# A minibinder against a threonyl-tRNA synthetase editing domain

The site posed a mixed chemical problem: a strand edge offered backbone hydrogen bonds, the adjoining sheet carried aliphatic and aromatic side chains, and the surrounding loops were partly polar. The target was a threonyl-tRNA synthetase editing domain-containing protein from the Microgenomates group, possibly a single domain of it.

Target sequence: MKGLIWNCKTVAWKNGEKLYKKKNNCLLVYICCESGDKGKQIKQTVRRIIQLNNKRYNKNKVIIFPFAHLSNNIMPGHHAKEIMLNISEMLQRTSSVSVMDFNVSKEVKIHLLPENKDVSYFSY

Starting minibinder, 86 residues: HLSAKEKLLELIYLLVMPKKGYEGKEKIKEKSKDDVEADIEQKFKKEGYSLRTKIKVKKDEIEVTHIIKPLPGKPFDPFGYKVKKN

Predicted complex (target, then binder):
Amino acid sequence: MKGLIWNCKTVAWKNGEKLYKKKNNCLLVYICCESGDKGKQIKQTVRRIIQLNNKRYNKNKVIIFPFAHLSNNIMPGHHAKEIMLNISEMLQRTSSVSVMDFNVSKEVKIHLLPENKDVSYFSY
Amino acid sequence: HLSAKEKLLELIYLLVMPKKGYEGKEKIKEKSKDDVEADIEQKFKKEGYSLRTKIKVKKDEIEVTHIIKPLPGKPFDPFGYKVKKN
């Protein structure tokens, strides 16, 4: 499982023909599910997001961006969707979570905070 | 030492070259913002997607915009190379 964690001033996204959604002061998490990912990778990913948030960012909003282009060994989309929903469910204990729609055209606009010039990479 | 802008460009470039993580860091240092944007578009065009990524630096903020669409006559699967038409 590979991903990027972005500490954002603002994220706005549009799934297909739907209206724009917008969240301020949030974490944007790109997630790529790889073949063989299961409960261990889910727990490690959730723990990383929570730990990094508690340690540095202190945000109560998380946006999951399904993004299979971080790996050459990707999982089938229906399995990846199940895994991302599990990650979302575990994060909802401490955060408001939004998951961008699967299998639709998207527009995503990201504004990063001045002091948050670091994007966190993970690979589990 | 890389600046914060250069570090961000390296991480954004992982969208194009995900194969070995950070193994291409030295080559990324020599790429402009426009080169990174072009490389992203070219990669996804080969994969059957129109992915445009625009990076704007405004005072103390960085703006990144992704526009992801299938190419005409090509199926779309944002999780990889699976084909579905809606």
């Amino acid at each position: 499982m590979k991903g990027l964690i972005w500490n954002c001033k603002t994220v706005a996204w549009k799934n297909g023909e739907k209206l724009y959604k917008k969240k301020n002061n949030c974490l944007l998490v790109y997630i790529c599910c790889e073949s063989g990912d299961k409960g261990k990778q889910i727990k490690q990913t959730v723990r990383r997001i929570i730990q990094l948030n508690n340690k540095r960012y202190n945000k109560n909003k998380v946006i999951i961006f399904p993004f299979a282009h971080l790996s050459n060994n990707i999982m089938p989309g229906h399995h990846a969707k199940e895994i991302m929903l599990n990650i979302s469910e575990m994060l909802q204990r401490t955060s408001s979570v939004s998951v961008m729609d699967f299998n639709v055209s998207k527009e995503v606009k990201i504004h990063l905070l001045p002091e948050n010039k670091d994007v966190s990479y993970f690979s589990y | 030492h890389l600046s914060a802008k250069e570090k961000l460009l390296e991480l954004i470039y992982l969208l194009v070259m995900p194969k070995k993580g950070y193994e291409g860091k030295e080559k990324i240092k020599e790429k402009s913002k426009d080169d990174v944007e072009a490389d992203i578009e070219q990669k996804f065009k080969k994969e059957g997607y129109s992915l445009r990524t625009k990076i704007k630096v405004k005072k103390d903020e960085i703006e990144v915009t992704h526009i992801i669409k299938p190419l005409p006559g090509k199926p779309f699967d944002p999780f990889g190379y699976k084909v579905k038409k809606n």

Every structure and binding effect described here was predicted by computation, not measured.

In the starting model, binder strand 4 paired with the target backbone at Lys106, Val108, Ile110 and Leu112. Binder helix 1 lay over the target's sheet, and binder loops reached target His69 and Asn103. Each design made one swap in the incumbent, the best binder up to that point.

## Helix 1, strand 4 and the flanking loops

L15M replaced a helix 1 leucine that rested against target Leu4, Tyr30 and Phe67. Predicted binding was essentially unchanged. Methionine kept those partners and reached target Leu70, while binder Leu8 lost target Val119. The flexible hydrophobic chain appeared to serve about as well as leucine.

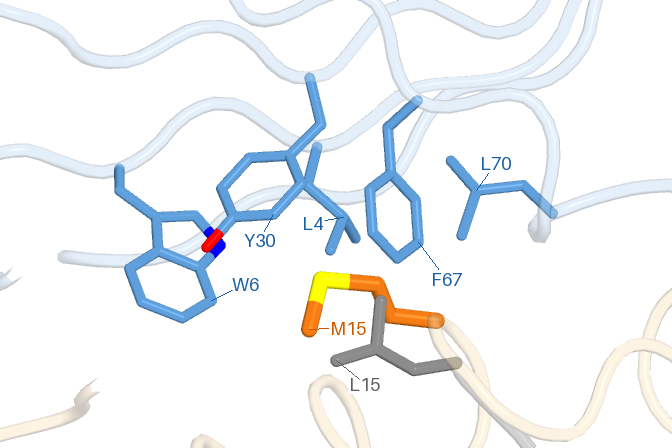
L15M is shown with the old side chain in gray, the new one in orange, and target Leu4, Trp6, Tyr30, Phe67 and Leu70 in blue. Only one of the repeated predictions is pictured each time, with dashes for its possible hydrogen bonds; some don't hold up in repeat predictions, and the text doesn't count them.

F76L removed an aromatic ring from a binder loop, where it had covered target Asn103, Val104 and Ser105. Computed binding held level. Leucine retained only Val104, and binder Asp60 and Pro78 lost target Pro114 and Asn103, respectively. Broad coverage of this target loop seemed dispensable.

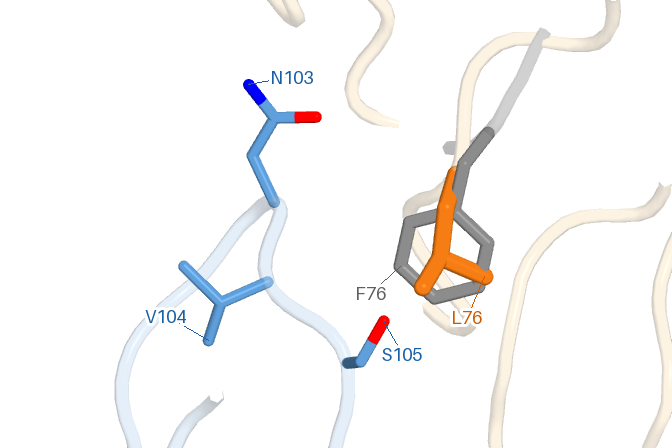
F76L beside target Asn103, Val104 and Ser105.

In strand 4, I68V shortened a residue that touched target Phe65 and paired with the backbone of target Lys106. The design was about as likely to bind, by the model. Valine lost Phe65 but kept the backbone hydrogen bond, probably because both β-branched residues suit a strand.

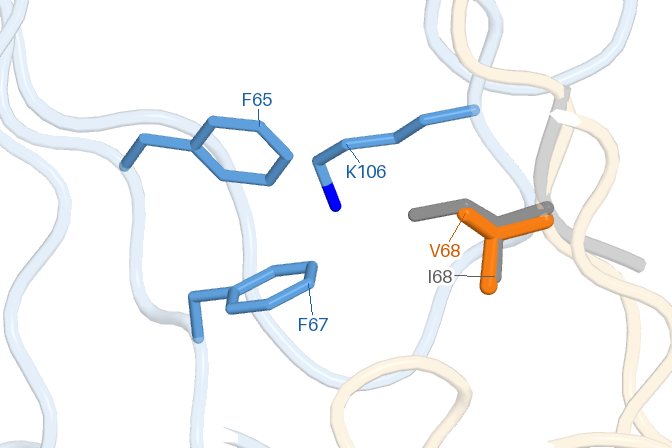
I68V with target Phe65, Phe67 and Lys106.

E47L replaced a loop glutamate that hydrogen-bonded to target His69. The modelled interface neither improved nor deteriorated. Leucine lay against the same histidine, suggesting an even trade of polar for nonpolar contact, although helix 1 also gained and lost contacts.

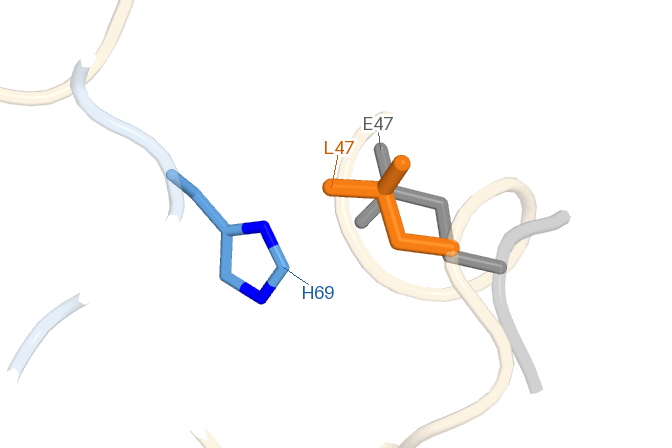
E47L next to target His69.

I12S put a small polar residue into helix 1, where isoleucine had leaned on target Trp6. Predicted binding stayed about the same. Serine made no lasting target contact, but binder Val64 also bordered Trp6 and may have covered it adequately.

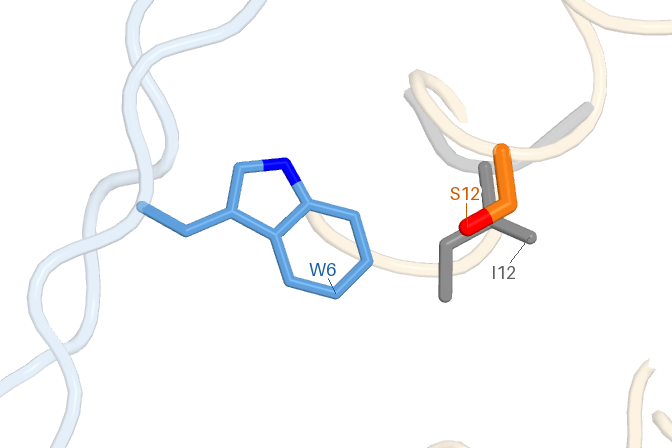
I12S with target Trp6.

F76H returned to the binder phenylalanine lying over target Asn103, Val104 and Ser105. Computed binding showed no real change. The more polar histidine only grazed these residues, which, together with F76L, suggested that close packing here contributed little.

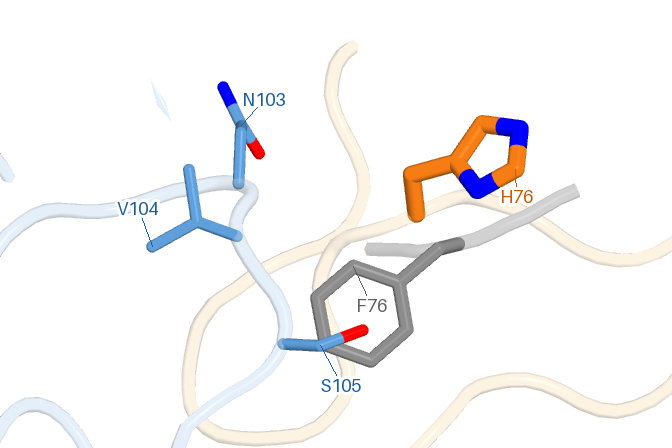
F76H alongside target Asn103, Val104 and Ser105.

L15T placed a shorter, partly polar side chain at the helix 1 position facing target Leu4, Tyr30 and Phe67. The swap left predicted binding where it was. Threonine kept only Leu4, while binder Pro78 and Tyr81 picked up target Phe102 and Ile74, respectively, perhaps offsetting the loss.

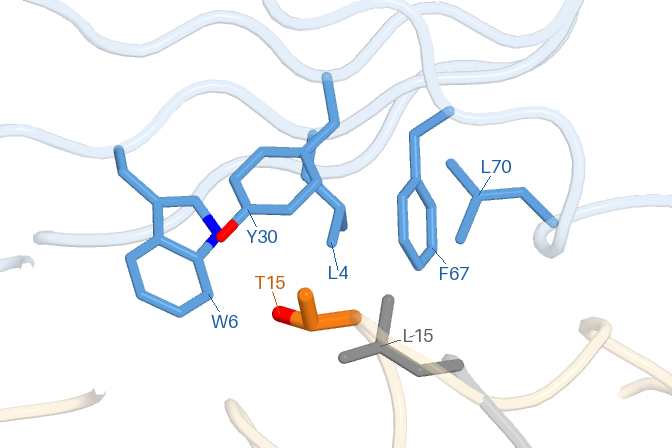
L15T among target Leu4, Trp6, Tyr30, Phe67 and Leu70.

## The rim loops and the paired strand

P78V replaced a loop proline that sat against target Asn103. By the model, binding was neither more nor less likely. Valine held the same contact, so the proline ring was apparently not required. In helix 1, binder Leu11 took over target Trp6 from binder Ile12.

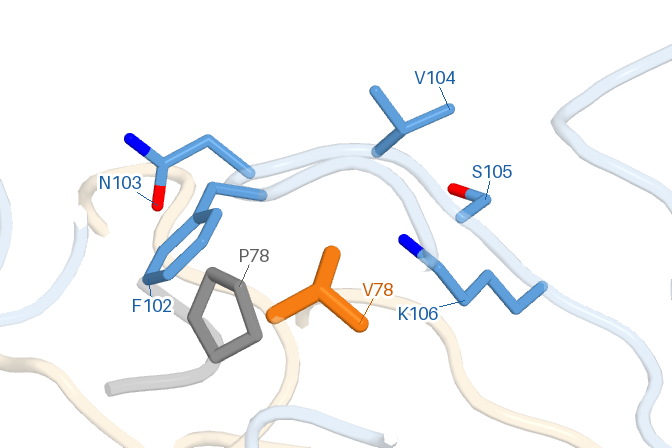
P78V with the target stretch from Phe102 to Lys106.

P18M changed the loop proline just after helix 1, which had nestled against target Leu70 and Ser71. Predicted binding was reduced, and the swap was dropped. The model could not place this binder reliably, so no new contacts could be assigned. Proline restricts the backbone, and a long, flexible methionine may have loosened the loop or fitted poorly against the target.

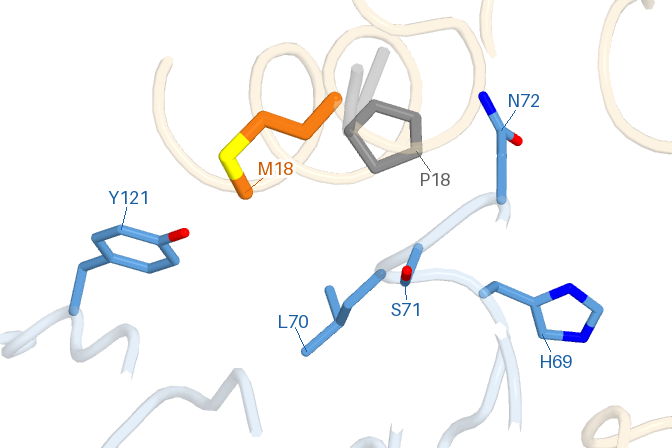
P18M with target His69, Leu70, Ser71, Asn72 and Tyr121.

G80A added a methyl group to a loop glycine that lightly brushed target Ala68 and Ile74. Computed binding was about the same. Alanine made only glancing contact with target Ala68, His69 and Asn103, and probably buried too little surface to matter.

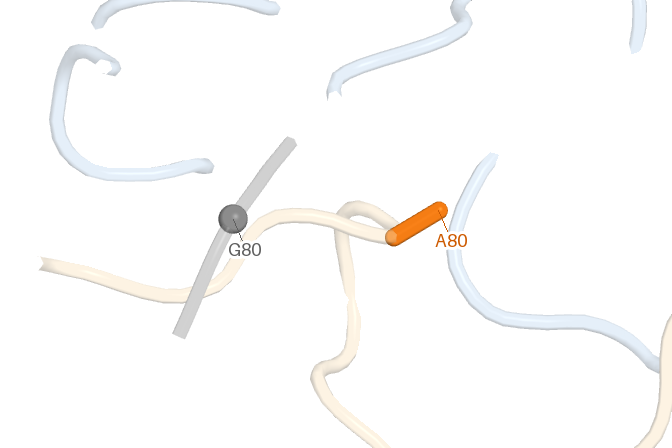
G80A, with the old binder laid onto the new pose and no target residue near enough to draw.

D77L removed the charge from a loop residue at the fringe of target Asn103. The modelled interface was no better or worse. Leucine merely skimmed target His69, so its hydrophobic surface likely went unused. New hydrogen bonds from binder Ala4 to target Asn116 and from binder Tyr49 to target His69 brought no evident benefit.

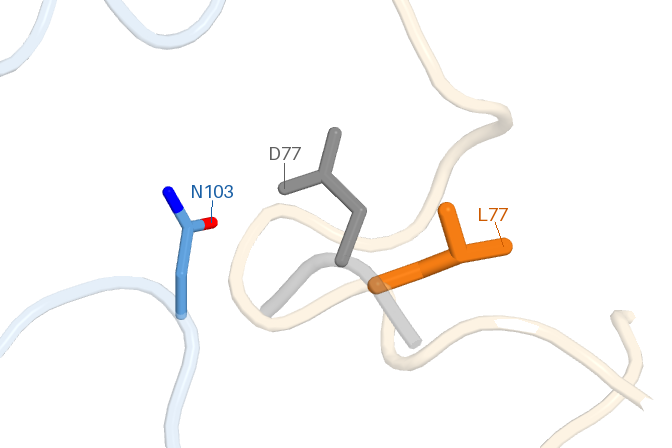
D77L near target Asn103.

I67L moved the branch point of a strand 4 side chain that lay along target Glu107. Predicted binding was unaffected. Leucine met the same glutamate, suggesting that either shape fitted. Elsewhere, binder Ala4 and Ile62 gained target Pro114, while binder Glu47 lost its hydrogen bond to target His69.

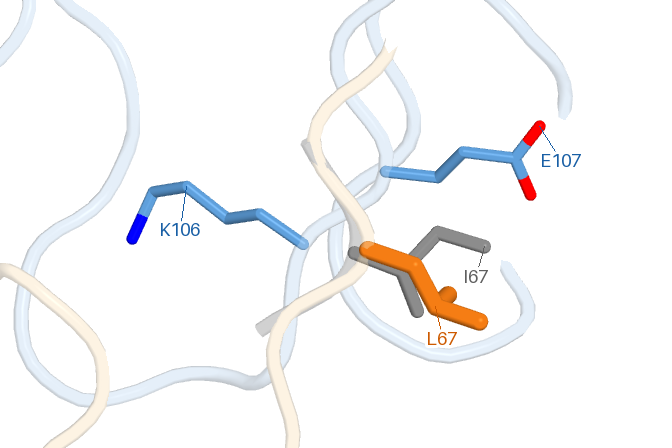
I67L beside target Lys106 and Glu107.

F79L replaced a loop phenylalanine seated among target Pro66, Ala68, Ala80 and Met84. Computed binding remained level, leaving the starting design as the incumbent. Leucine touched target Pro66 and Lys106, and its backbone hydrogen-bonded to that of Ala68, which may have compensated for the lost ring.

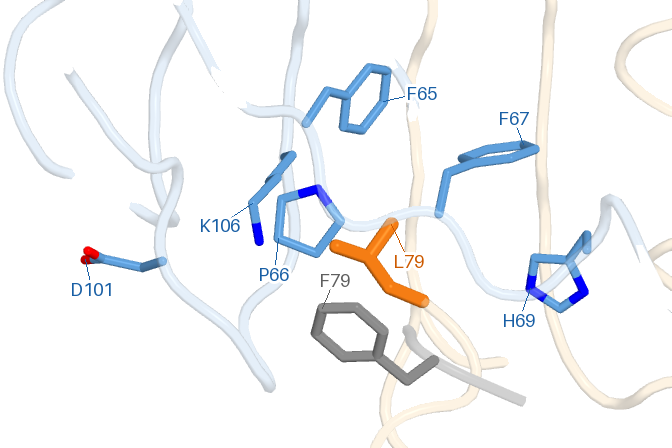
F79L with target Phe65, Pro66, Phe67, His69, Asp101 and Lys106, the old binder laid onto the new pose.

## Strand 3, helix 1 and the outlying loops

K58R exchanged one positive side chain for another in strand 3, where lysine had no persistent target contact. Predicted binding improved, and this design became the incumbent. Arginine did not engage the target either. Binder His66 gained packing against target Tyr30 and binder Asp60 lost target Pro114, but both changes had accompanied G80A and D77L without benefit. The contacts therefore did not explain the gain.

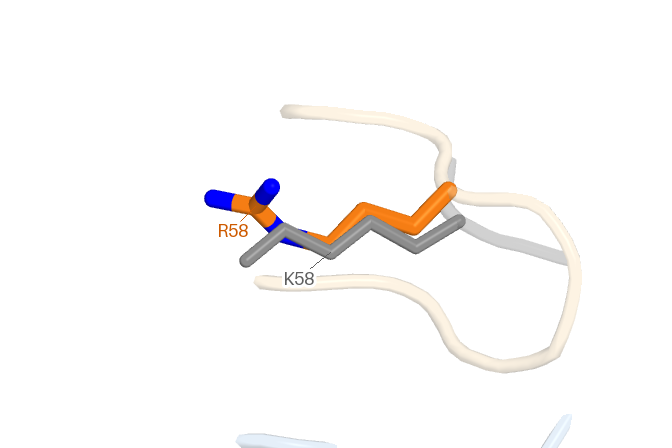
K58R, with no target residue close enough to draw.

L15T was then made in the K58R incumbent, where binder Leu15 touched target Leu4, Val119 and Tyr121. Computed binding went down, and leucine stayed. Threonine contacted target Leu4, Tyr30 and Phe67, while binder Glu63 and His66 lost their packing against target Lys109 and Tyr30, respectively. Since the same swap had been neutral earlier, the cost probably reflected this incumbent's particular packing more than a fixed need for leucine.

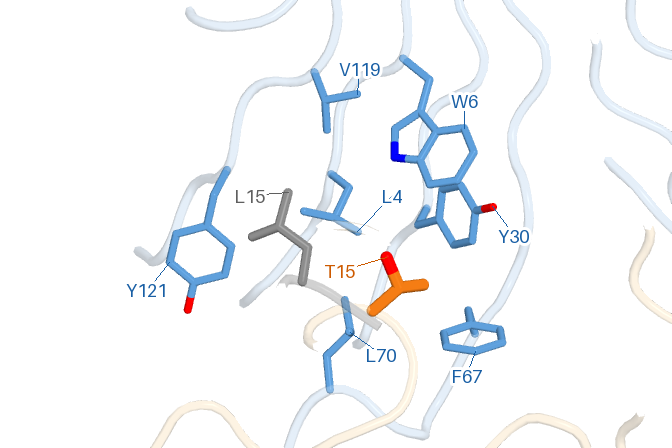
L15T with target Leu4, Trp6, Tyr30, Phe67, Leu70, Val119 and Tyr121.

K45P put proline in the loop after binder strand 2, replacing a lysine with no stable target contact. The modelled interface improved greatly, and the design carrying K45P and K58R became the incumbent. Proline likewise stayed clear of the target, but the binder shifted its pose. Binder Lys7 formed a salt bridge with target Asp118, and binder Leu11 and Leu14 settled against target Trp6 and Leu4. In exchange, binder Ile12, Glu63 and His66 gave up packing against target Trp6, Lys109 and Val108, respectively. A stiffer loop may have favored a better seating of helix 1.

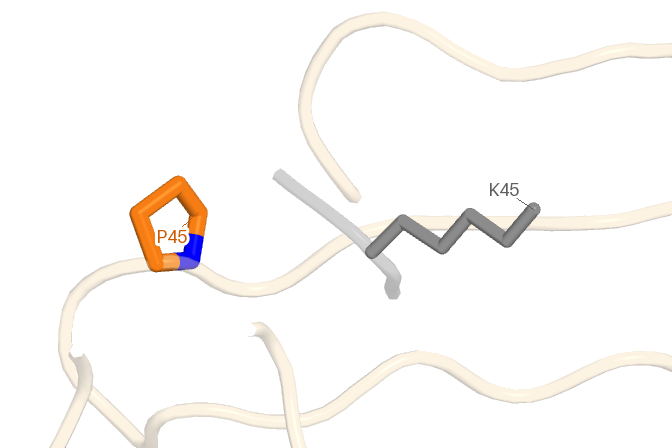
K45P, with the old binder overlaid on the new pose and no target residue within drawing range.

V83I enlarged a loop valine near the binder's C terminus that only just reached target Pro76. The design was about as likely to bind as the incumbent, by the model. Isoleucine brushed target Pro76, Gly77 and His78, presumably too loosely to help, while binder Leu14 and Phe79 lost packing against target Tyr121 and Asn103, respectively.

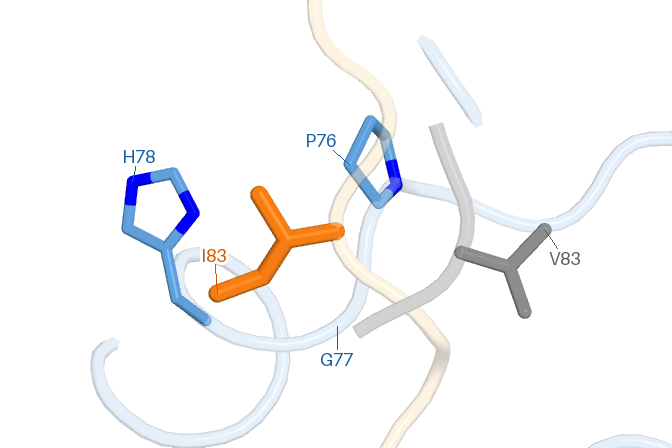
V83I with target Pro76, Gly77 and His78, the old binder laid onto the new pose.

L15T was repeated in the shifted pose, in which binder Leu15 lay on target Trp6 and Tyr30. Predicted binding was essentially unchanged, and the incumbent stood. Threonine kept Trp6 alone, and binder Tyr49 replaced binder Gln42 as a hydrogen-bond partner of target His69. With binder Leu11 and Leu14 also covering the sheet, position 15 may have carried less of the load.

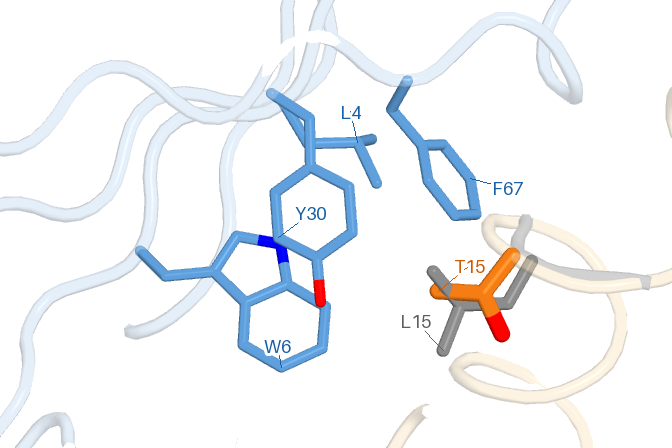
L15T beside target Leu4, Trp6, Tyr30 and Phe67.

K74V substituted valine for a loop lysine that had no regular partner on the target. Computed binding did not move appreciably. Valine found no partner either, and the other contacts persisted, as expected for a position outside the interface.

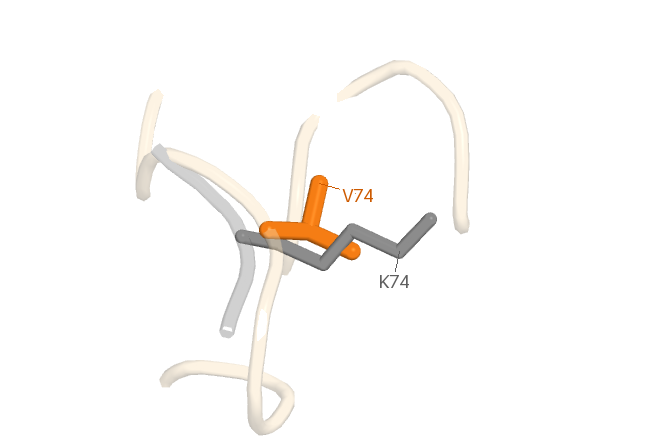
K74V, with no target residue near enough to be shown.

## The whole interface

The best design carried K45P and K58R. Its predicted binding was greatly improved over the start, and its interface was modelled with confidence.

Final sequence: HLSAKEKLLELIYLLVMPKKGYEGKEKIKEKSKDDVEADIEQKFPKEGYSLRTKIKVRKDEIEVTHIIKPLPGKPFDPFGYKVKKN

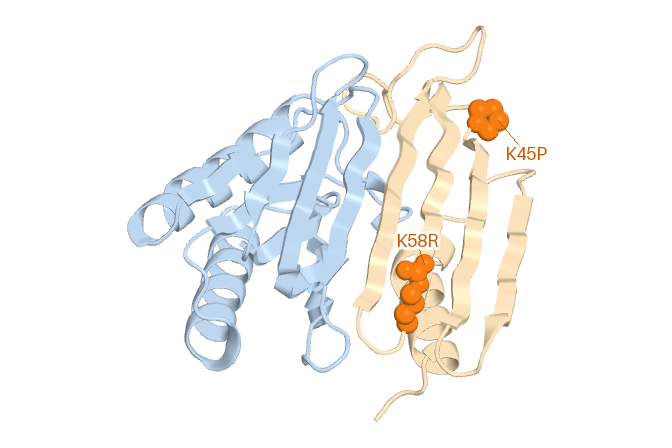
The final complex, with the target in pale blue, the binder in pale orange and the side chains changed by K45P and K58R as orange spheres.

The predictions favored a binder whose Ile62, Val64, His66 and Ile68 paired with the target's strand edge, with binder His66 also hydrogen-bonding to target Tyr30. Aliphatic side chains at binder positions 11, 14 and 15 covered target Leu4, Trp6, Tyr30 and Tyr121, and a positive charge at position 7 met target Asp118. At the rim, binder Lys19, Gln42, Phe44 and Leu51 gave target His69 both polar and nonpolar partners, while binder Phe76, Asp77, Phe79 and Tyr81 gathered around target Asn103. Many of these positions were never varied, so their roles rested on modelled contacts alone. In the starting design, neither position 76 nor 79 needed an aromatic ring.

Away from direct contact, the predictions favored proline at binder position 45 and arginine at 58. They argued against trading binder Pro18 for methionine, and against threonine at position 15, which never helped and in one incumbent reduced predicted binding. Extra hydrophobic bulk at lightly touching binder positions 77, 80 and 83 brought no predicted gain.